Q: A tyrosine on a loop, beside a stretch of largely hydrophobic helical surface, marks this site on a type II toxin-antitoxin system death-on-curing family toxin from Enterobacterales. The binder is a nanobody, numbered sequentially rather than by an antibody scheme.

The target sequence: MNWIDADQLIHIHDRLLQYGKGVPGMPDPDRASAICSRILNRHYYEGVNDIFELAATYLVAVARGHIFNDANKRTALMTTIIFLGNNSILLQYEGFDLEELTVGAATGEYPPERVADMLRKLAGRDE

The starting nanobody: QVQLVESGGGLVQPGRSLRLSCAASGYDIEDYFMAWYRQAPGKQRELVASIFGDFPNNYADSVKGRFTISRDNGKNTVYLQMNSLKPEDTAVYYCNVAFYSYWGQGTQVTVSS

Backbone model:
Amino acid sequence: MNWIDADQLIHIHDRLLQYGKGVPGMPDPDRASAICSRILNRHYYEGVNDIFELAATYLVAVARGHIFNDANKRTALMTTIIFLGNNSILLQYEGFDLEELTVGAATGEYPPERVADMLRKLAGRDE
Amino acid sequence: QVQLVESGGGLVQPGRSLRLSCAASGYDIEDYFMAWYRQAPGKQRELVASIFGDFPNNYADSVKGRFTISRDNGKNTVYLQMNSLKPEDTAVYYCNVAFYSYWGQGTQVTVSS
């Protein structure tokens, strides 16, 4: 399993600020490390092996986590896409409202299991 | 604002190869999530391949092992090497930055006997 660590998460965020205006930096760098450790703990100690459940954990945790001054939702989404890509899974997101998915994850409207199911559909892996 | 110009399409026989180019200006492509997309007649546009930073490149299942995305940062250009072409690869191919809402004309690839 090819994880996204805290340095990679911060790197993704910093690149996304190049796309448009945003407030650089983050108020608490320990939050990036804590969130990445949470995903590892779900896998190693809680027995979560499903790649889409782990991807949903990234989306929810980063979108809700207030790691950065700006672009937390876009960073959460890009991190999730890159995590799945590092594990050879391409999402077909054209024509899908990824913003609505990410907002629902951040507000708790979509529990992580539902987020995982939606990601699974975008990868053509639903059953 | 990023400007992207696709080229390299054409008519080829099955089993042959083409190399598509996406020349970028305005910003360094190294900083962006770049992707190739395609749209066949009557179908939705689909993602074909992606490249971002030092992360692994990624591919749709239908093209894995046949297509290779790459970039040349010195020329600020993204490429799609398409080997072992099949009639089902016939489409207009587009290059874009992920989530960018404007699309160019693309470059037509037609694979026919």
């Amino acid at each position: 399993m090819n994880w996204i660590d805290a340095d990679q998460l911060i790197h993704i965020h910093d690149r996304l600020l190049q796309y448009g205006k945003g407030v650089p930096g983050m108020p608490d760098p320990d939050r990036a490390s804590a969130i990445c450790s949470r995903i590892l703990n779900r896998h190693y100690y809680e027995g979560v092996n499903d790649i889409f459940e782990l991807a949903a954990t990234y989306l929810v945790a980063v979108a809700r986590g207030h790691i950065f001054n700006d672009a937390n939702k876009r960073t959460a989404l890009m991190t999730t896409i890159i995590f799945l890509g590092n594990n050879s899974i391409l999402l077909q997101y054209e024509g899908f409202d990824l913003e609505e998915l990410t907002v629902g994850a951040a507000t708790g409207e979509y529990p992580p299991e539902r987020v995982a199911d939606m990601l699974r559909k975008l990868a053509g892996r639903d059953e | 604002q990023v400007q992207l110009v696709e080229s390299g399409g054409g008519l080829v026989q099955p089993g042959r190869s083409l190399r598509l180019s996406c020349a970028a200006s305005g910003y360094d492509i190294e900083d962006y999530f770049m992707a190739w997309y395609r749209q066949a007649p009557g179908k939705q546009r689909e993602l074909v391949a992606s490249i971002f930073g030092d992360f692994p490149n990624n591919y749709a299942d239908s093209v894995k092992g046949r297509f290779t995305i790459s970039r040349d940062n010195g020329k600020n250009t993204v490429y799609l090497q398409m080997n072992s072409l099949k009639p089902e690869d016939t489409a207009v191919y587009y290059c874009n930055v992920a989530f960018y809402s404007y699309w160019g004309q693309g470059t037509q690839v037609t694979v026919s006997s």

How do they meet?

A: All structures and binding outcomes here are computed, not measured. That tyrosine, target Tyr93, meets the binder's framework residues Tyr37 and Leu47 and its CDR3 residue Phe99, while CDR1 and CDR2 lie along the helices. Each round makes substitutions in the parent sequence, the best binder so far.

Q: Round 1 is Phe33→Met + Phe55→Ile. Phe33 in CDR1 touches target Tyr19, Met78 and Ile81; Phe55 in CDR2 touches target Gln8, His11, Ile12 and Ile82. What happens?

A: Predicted binding is far weaker. No reliable pose emerges, so contacts cannot explain why, though one or both rings may be needed.

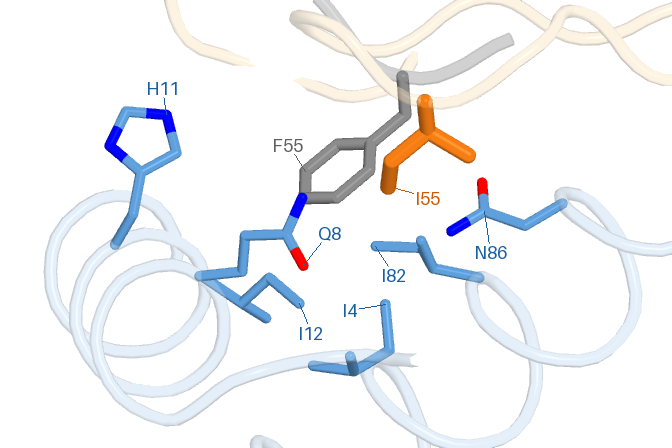
Phe55→Ile overlaid on the parent's pose near target His11, Ile12 and Ile82, with the old side chain gray, the new orange and the target's residues blue. Each close-up shows one of several predicted models, with close polar atoms joined by dashes; the text goes by what most predictions agree on, which may be fewer bonds.

Q: Round 2 is Tyr32→Leu + Asn58→Ala. Tyr32 rests on target Tyr19; Asn58 contacts target Gly85 and Leu90 and hydrogen-bonds to the Ile89 backbone.

A: This ranks far better and becomes the parent sequence. Leu32 keeps target Tyr19, Ala58 keeps Leu90, and binder Gln44 gains a hydrogen bond to the target's Glu94 backbone. Smaller side chains may let the framework settle closer, but neither substitution is tested alone.

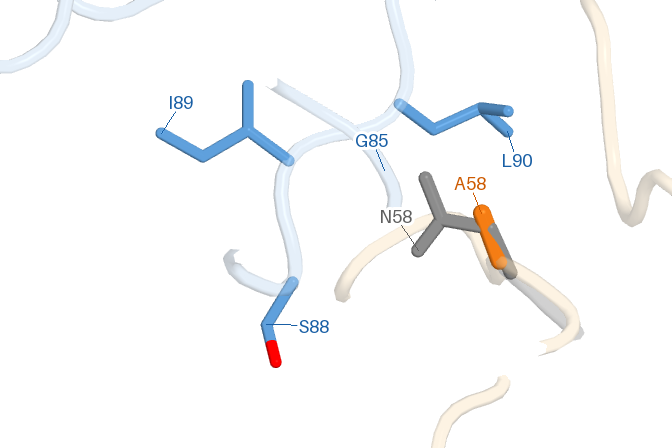
Asn58→Ala beside target Gly85, Ile89 and Leu90.

Q: What about round 3, Ile29→Val + Leu32→Gln + Phe33→Leu + Tyr100→Thr? Leu32 touches target Tyr19, and Phe33 target Met78 and Ile81; the others lack steady contacts.

A: It is a much poorer predicted binder. Gln32 retains its contact, but Leu33 loses target Ile81, and framework hydrogen bonds disappear. Leucine may underfill the ring's space.

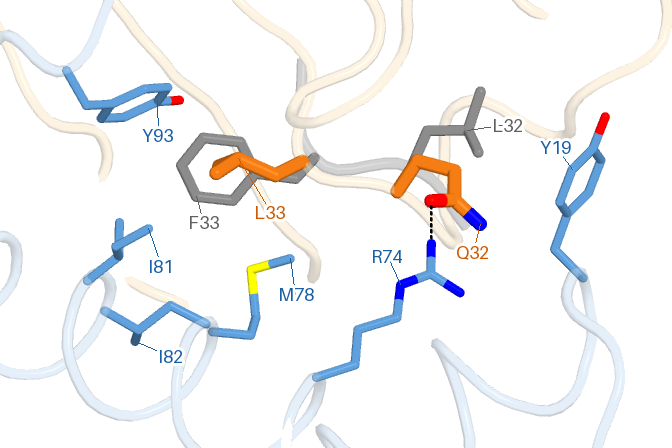
Phe33→Leu + Leu32→Gln with target Tyr19, Met78 and Ile81.

Q: Round 4 brings Asp31→Glu + Tyr59→Arg. Asp31 forms a salt bridge with target Arg15, and Tyr59 grazes target Leu90.

A: The pair is computed to be unfavorable. Glu31 touches Arg15 without the bridge, and Arg59 still only grazes Leu90. The longer acid may misplace its charge, or the added arginine may be costly.

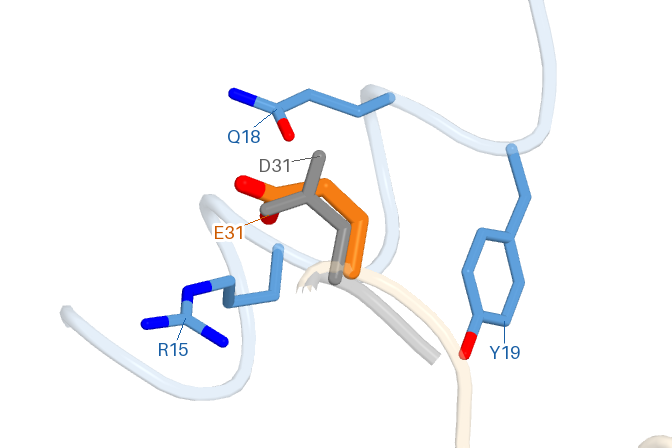
Asp31→Glu near target Arg15, Gln18 and Tyr19.

Q: Round 5 combines Phe55→Tyr + Pro56→Leu + Tyr59→Gln + Phe99→Tyr. On the target, Phe55 covers the Ile12 patch, Pro56 meets Asn86, Tyr59 skims Leu90, and Phe99 nestles among Leu77, Met78, Ile81, Tyr93 and Leu98.

A: It ranks far worse. Tyr55 hydrogen-bonds to target His11 but leaves Ile12, Leu56 reaches target Ile82 and Gly85, and Tyr99 touches only target Arg74 and Leu77. Hydroxyls are costly to bury and may displace both rings.

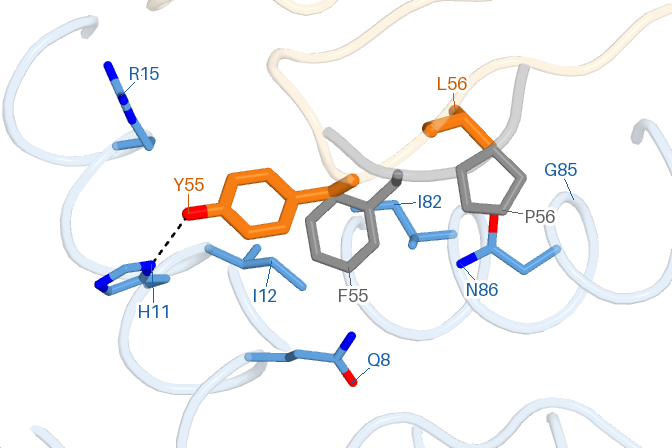
Phe55→Tyr + Pro56→Leu with target His11, Ile82, Gly85 and Asn86.

Q: And round 6, Ala35→Trp + Ser50→Thr? Ala35 has no steady partner, and Ser50 brushes target Leu90.

A: Predicted binding is much weaker. Trp35 reaches target Tyr93, but binder Phe33 loses Ile81 and the framework loses contacts with the target's loop. The bulky indole may wedge the surfaces apart.

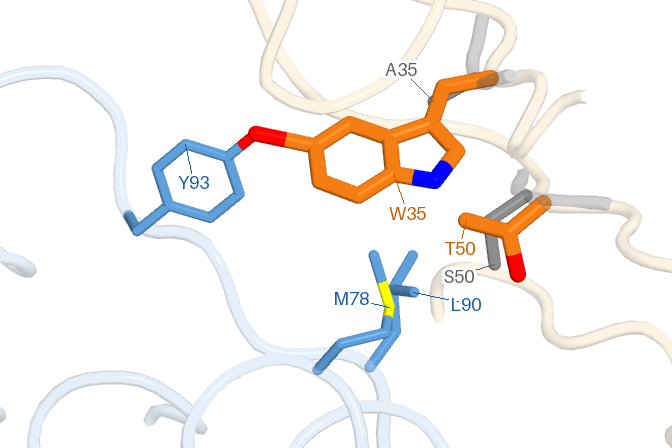
Ala35→Trp + Ser50→Thr near target Met78, Leu90 and Tyr93.

Q: Round 7, Asp31→Asn + Phe55→His, changes the acid facing target Arg15 and the ring against target Ile12 and Ile82.

A: It is predicted to be deleterious. Asn31 only skims target His11 and Arg15, and His55 holds no steady contact. Lost charge and lost hydrophobic packing could each contribute.

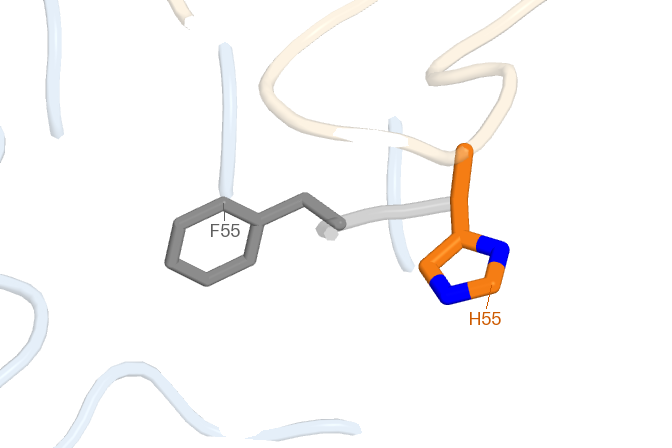
Phe55→His, with the parent overlaid on the new pose.

Q: Round 8 is Glu30→Gln + Phe52→Thr. Glu30 has no lasting contact, while Phe52 in CDR2 lies against target Ile12, Arg15 and Ile82.

A: The variant ranks worse. Gln30 grazes target Arg15, and Thr52 retains only Ile82, probably being too short to span the helices.

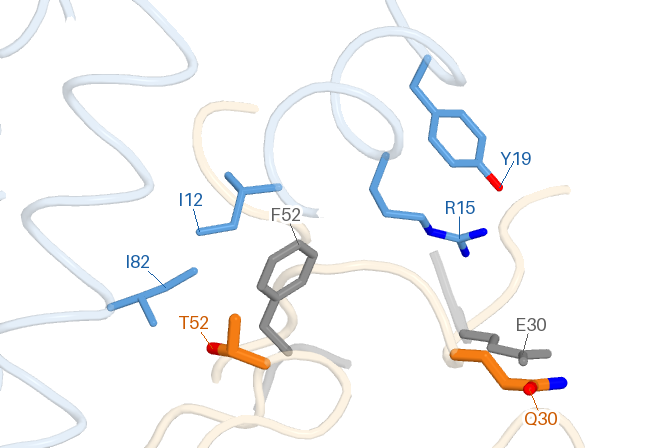
Phe52→Thr + Glu30→Gln with target Ile12, Arg15 and Ile82.

Q: How does round 9 fare, with Asp31→Glu + Ser50→Glu + Phe52→Tyr + Tyr59→His? Asp31 and Phe52 share target Arg15; the others brush target Leu90.

A: It is computed to be strongly unfavorable. The pose changes: Glu50 pairs with target Arg15, Glu31 moves to target Tyr93, and Tyr52 meets target Leu16, Tyr19 and Met78. A charge beside Leu90 may disfavor the original arrangement.

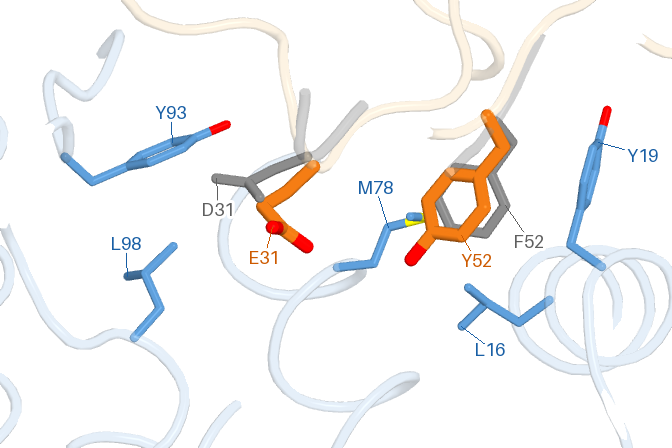
Phe52→Tyr + Asp31→Glu near target Tyr19, Met78 and Tyr93, with the parent overlaid on the new pose.

Q: Round 10 is Asp31→Arg + Phe99→Tyr, at the salt bridge to target Arg15 and the pocket by target Tyr93.

A: It ranks far worse, with no dependable pose to interpret. Repulsion between arginines and a buried hydroxyl are both plausible causes.

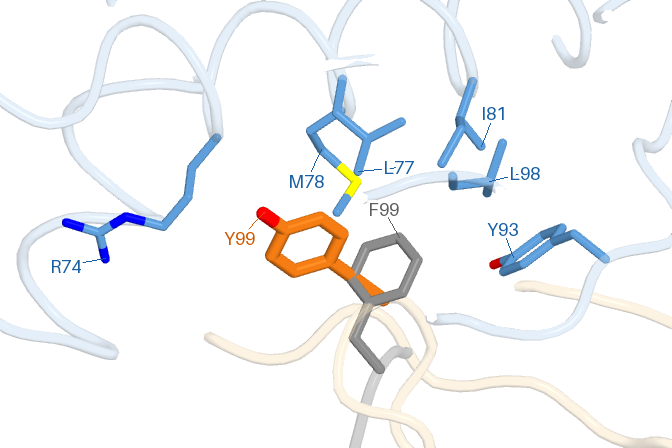
Phe99→Tyr with target Leu77, Met78, Ile81 and Tyr93.

Q: Round 11 pairs Ile29→Val + Pro56→Arg. Ile29 lacks steady contact, and Pro56 rests on target Asn86.

A: Predicted binding is stronger, and both substitutions enter the parent sequence. Arg56 keeps that contact and adds a hydrogen bond from its backbone to Asn86, while Val29 stays uninvolved. Removing proline's ring may free the backbone to bond.

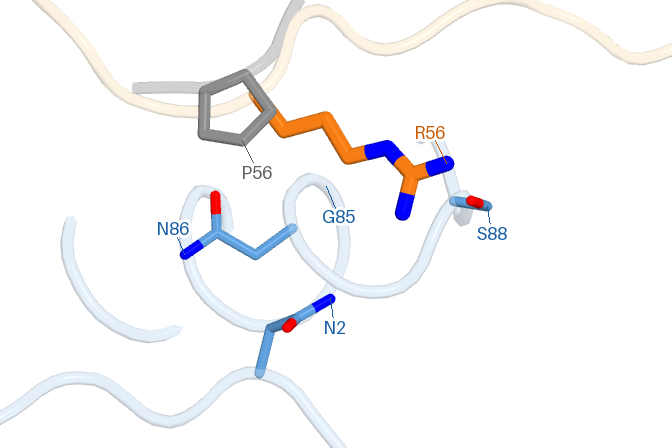
Pro56→Arg beside target Asn86 and Ser88.

Q: Round 12 is Arg56→Asn + Val97→Glu. Arg56 holds target Asn86, and Val97 in CDR3 touches target Tyr19.

A: This is a far poorer predicted binder. Asn56 still bonds to Asn86, but Glu97 loses Tyr19, and framework packing thins. A carboxylate probably suits valine's nonpolar setting badly.

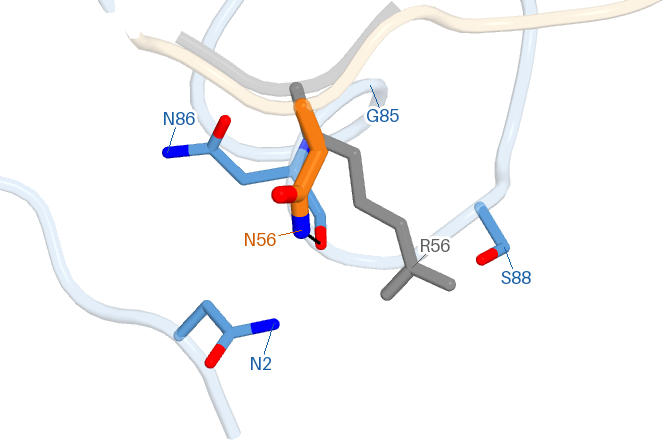
Arg56→Asn beside target Asn86 and Ser88.

Q: What of round 13, Tyr27→Leu + Ser50→Asp? Tyr27 lightly touches target Gln18 and Tyr19, as Ser50 does target Leu90.

A: The pair is predicted to be strongly deleterious. Leu27 makes no steady contact, Asp50 skims target Leu90 and Tyr93, and binder Tyr37 loses its hydrogen bond to Tyr93. As in round 9, an acid at 50 may be costly to bury.

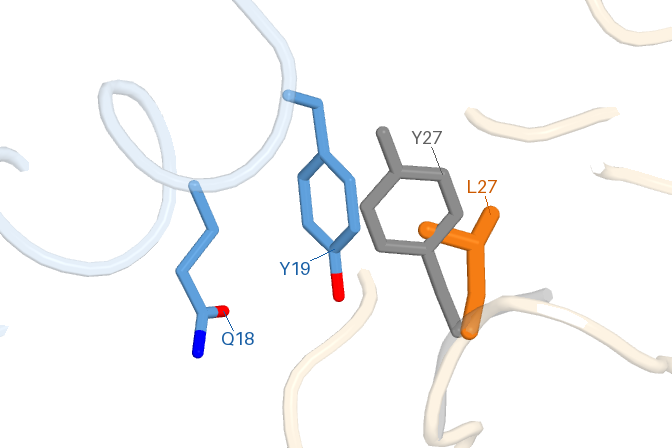
Tyr27→Leu near target Gln18 and Tyr19.

Q: Round 14 combines Asp28→Thr + Met34→Ile + Ala98→Gln + Tyr100→Gly. Ala98 grazes target Met78 and Tyr93; the rest lack steady contacts.

A: It ranks better and becomes the parent sequence. Gln98 hydrogen-bonds to target Tyr93, and binder Phe33 trades target Ile81 for Ile12, Arg15 and Leu16, while Asp31 loses its salt bridge. The new bond may help, but no substitution can be credited alone.

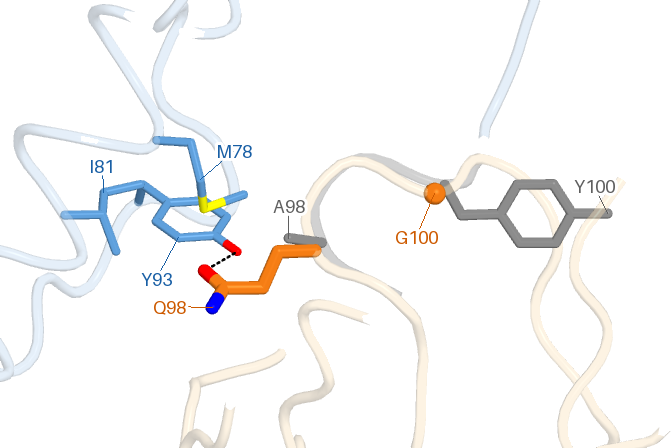
Ala98→Gln + Tyr100→Gly with target Met78, Ile81 and Tyr93.

Q: Round 15 is Leu32→Phe + Phe99→Ile. Leu32 touches target Tyr19, and Phe99 fills the pocket by target Tyr93.

A: Predicted binding is weaker. Phe32 keeps Tyr19, but Ile99 reaches only target Met78 and Tyr93, suggesting an underfilled pocket.

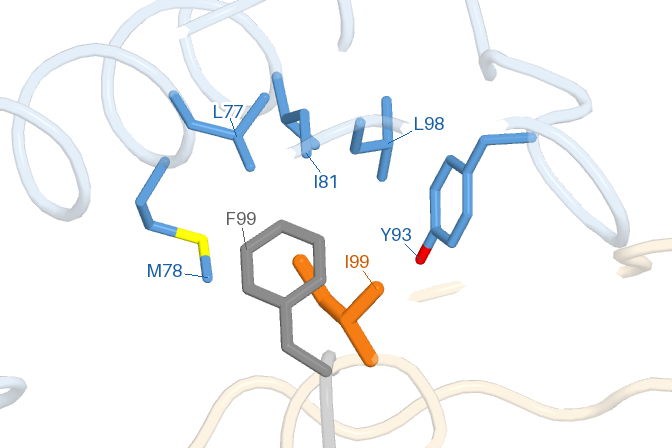
Phe99→Ile among target Leu77, Met78, Ile81, Tyr93 and Leu98.

Q: And round 16, Tyr27→Lys + Phe99→Gln? Tyr27 brushes target Gln18, and Phe99 occupies that same pocket.

A: It is computed to be unfavorable. Lys27 meets target Tyr19, while Gln99 shifts to target Leu16 and Tyr19. Its polar amide probably suits the pocket poorly.

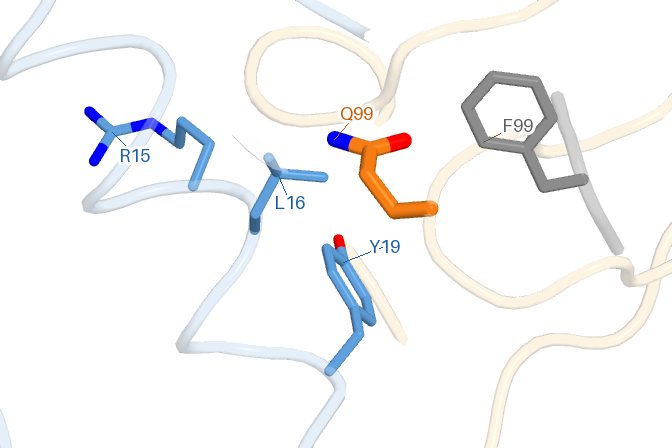
Phe99→Gln near target Arg15, Leu16 and Tyr19, with the parent overlaid on the new pose.

Q: Round 17 is Asn57→Ile + Phe99→Leu, changing a residue that skims target Gly85 along with the pocket's ring.

A: It ranks far worse. Ile57 lies against target Ile82 and Gly85, but Leu99 misses target Leu77 and Leu98, perhaps lacking the ring's reach. The contacts do not explain why the drop exceeds round 15's.

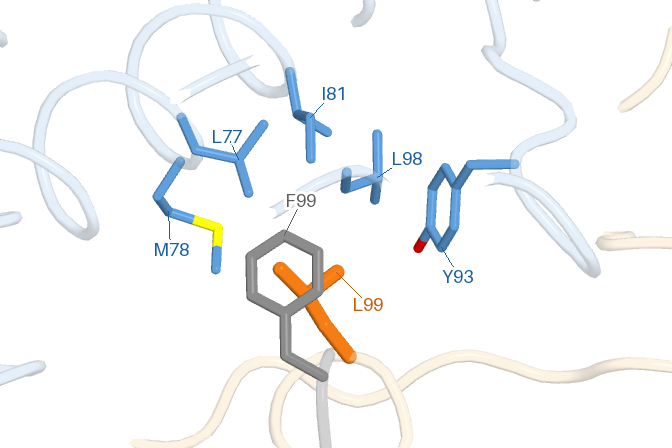
Phe99→Leu among target Leu77, Met78, Ile81, Tyr93 and Leu98.

Q: Which design ranks best overall?

A: Round 14's, a far better predicted binder than the start. It carries Asp28→Thr + Ile29→Val + Tyr32→Leu + Met34→Ile + Pro56→Arg + Asn58→Ala + Ala98→Gln + Tyr100→Gly.

Its sequence: QVQLVESGGGLVQPGRSLRLSCAASGYTVEDLFIAWYRQAPGKQRELVASIFGDFRNAYADSVKGRFTISRDNGKNTVYLQMNSLKPEDTAVYYCNVQFGSYWGQGTQVTVSS

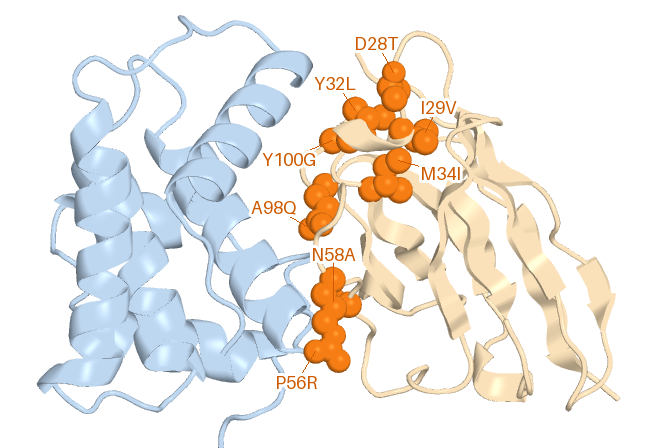
The final complex, target pale blue and binder pale orange, with side chains that differ from the start as orange spheres.

Q: What does this target want from a binder?

A: The predictions favor phenylalanines at binder positions 33, 52 and 55 against the helices, and at 99 in the hydrophobic pocket by target Tyr93. They favor nonpolar Leu32 and Val97 against target Tyr19, a small residue at 58, and hydrogen bonds from Arg56 to target Asn86 and from Tyr37 and Gln98 to target Tyr93. In the framework, Leu47 lies along the target's loop, while Arg45 and Asp61 pair with target Glu94 and Arg125. Asp31's salt bridge seems dispensable: the best design lacks it, and rounds 15 to 17 restore it yet rank worse.

Because substitutions come in groups, each preference is an inference. With that caution, the predictions favor avoiding smaller or more polar replacements for the phenylalanines, bulk at 35, and acids at 50 or 97.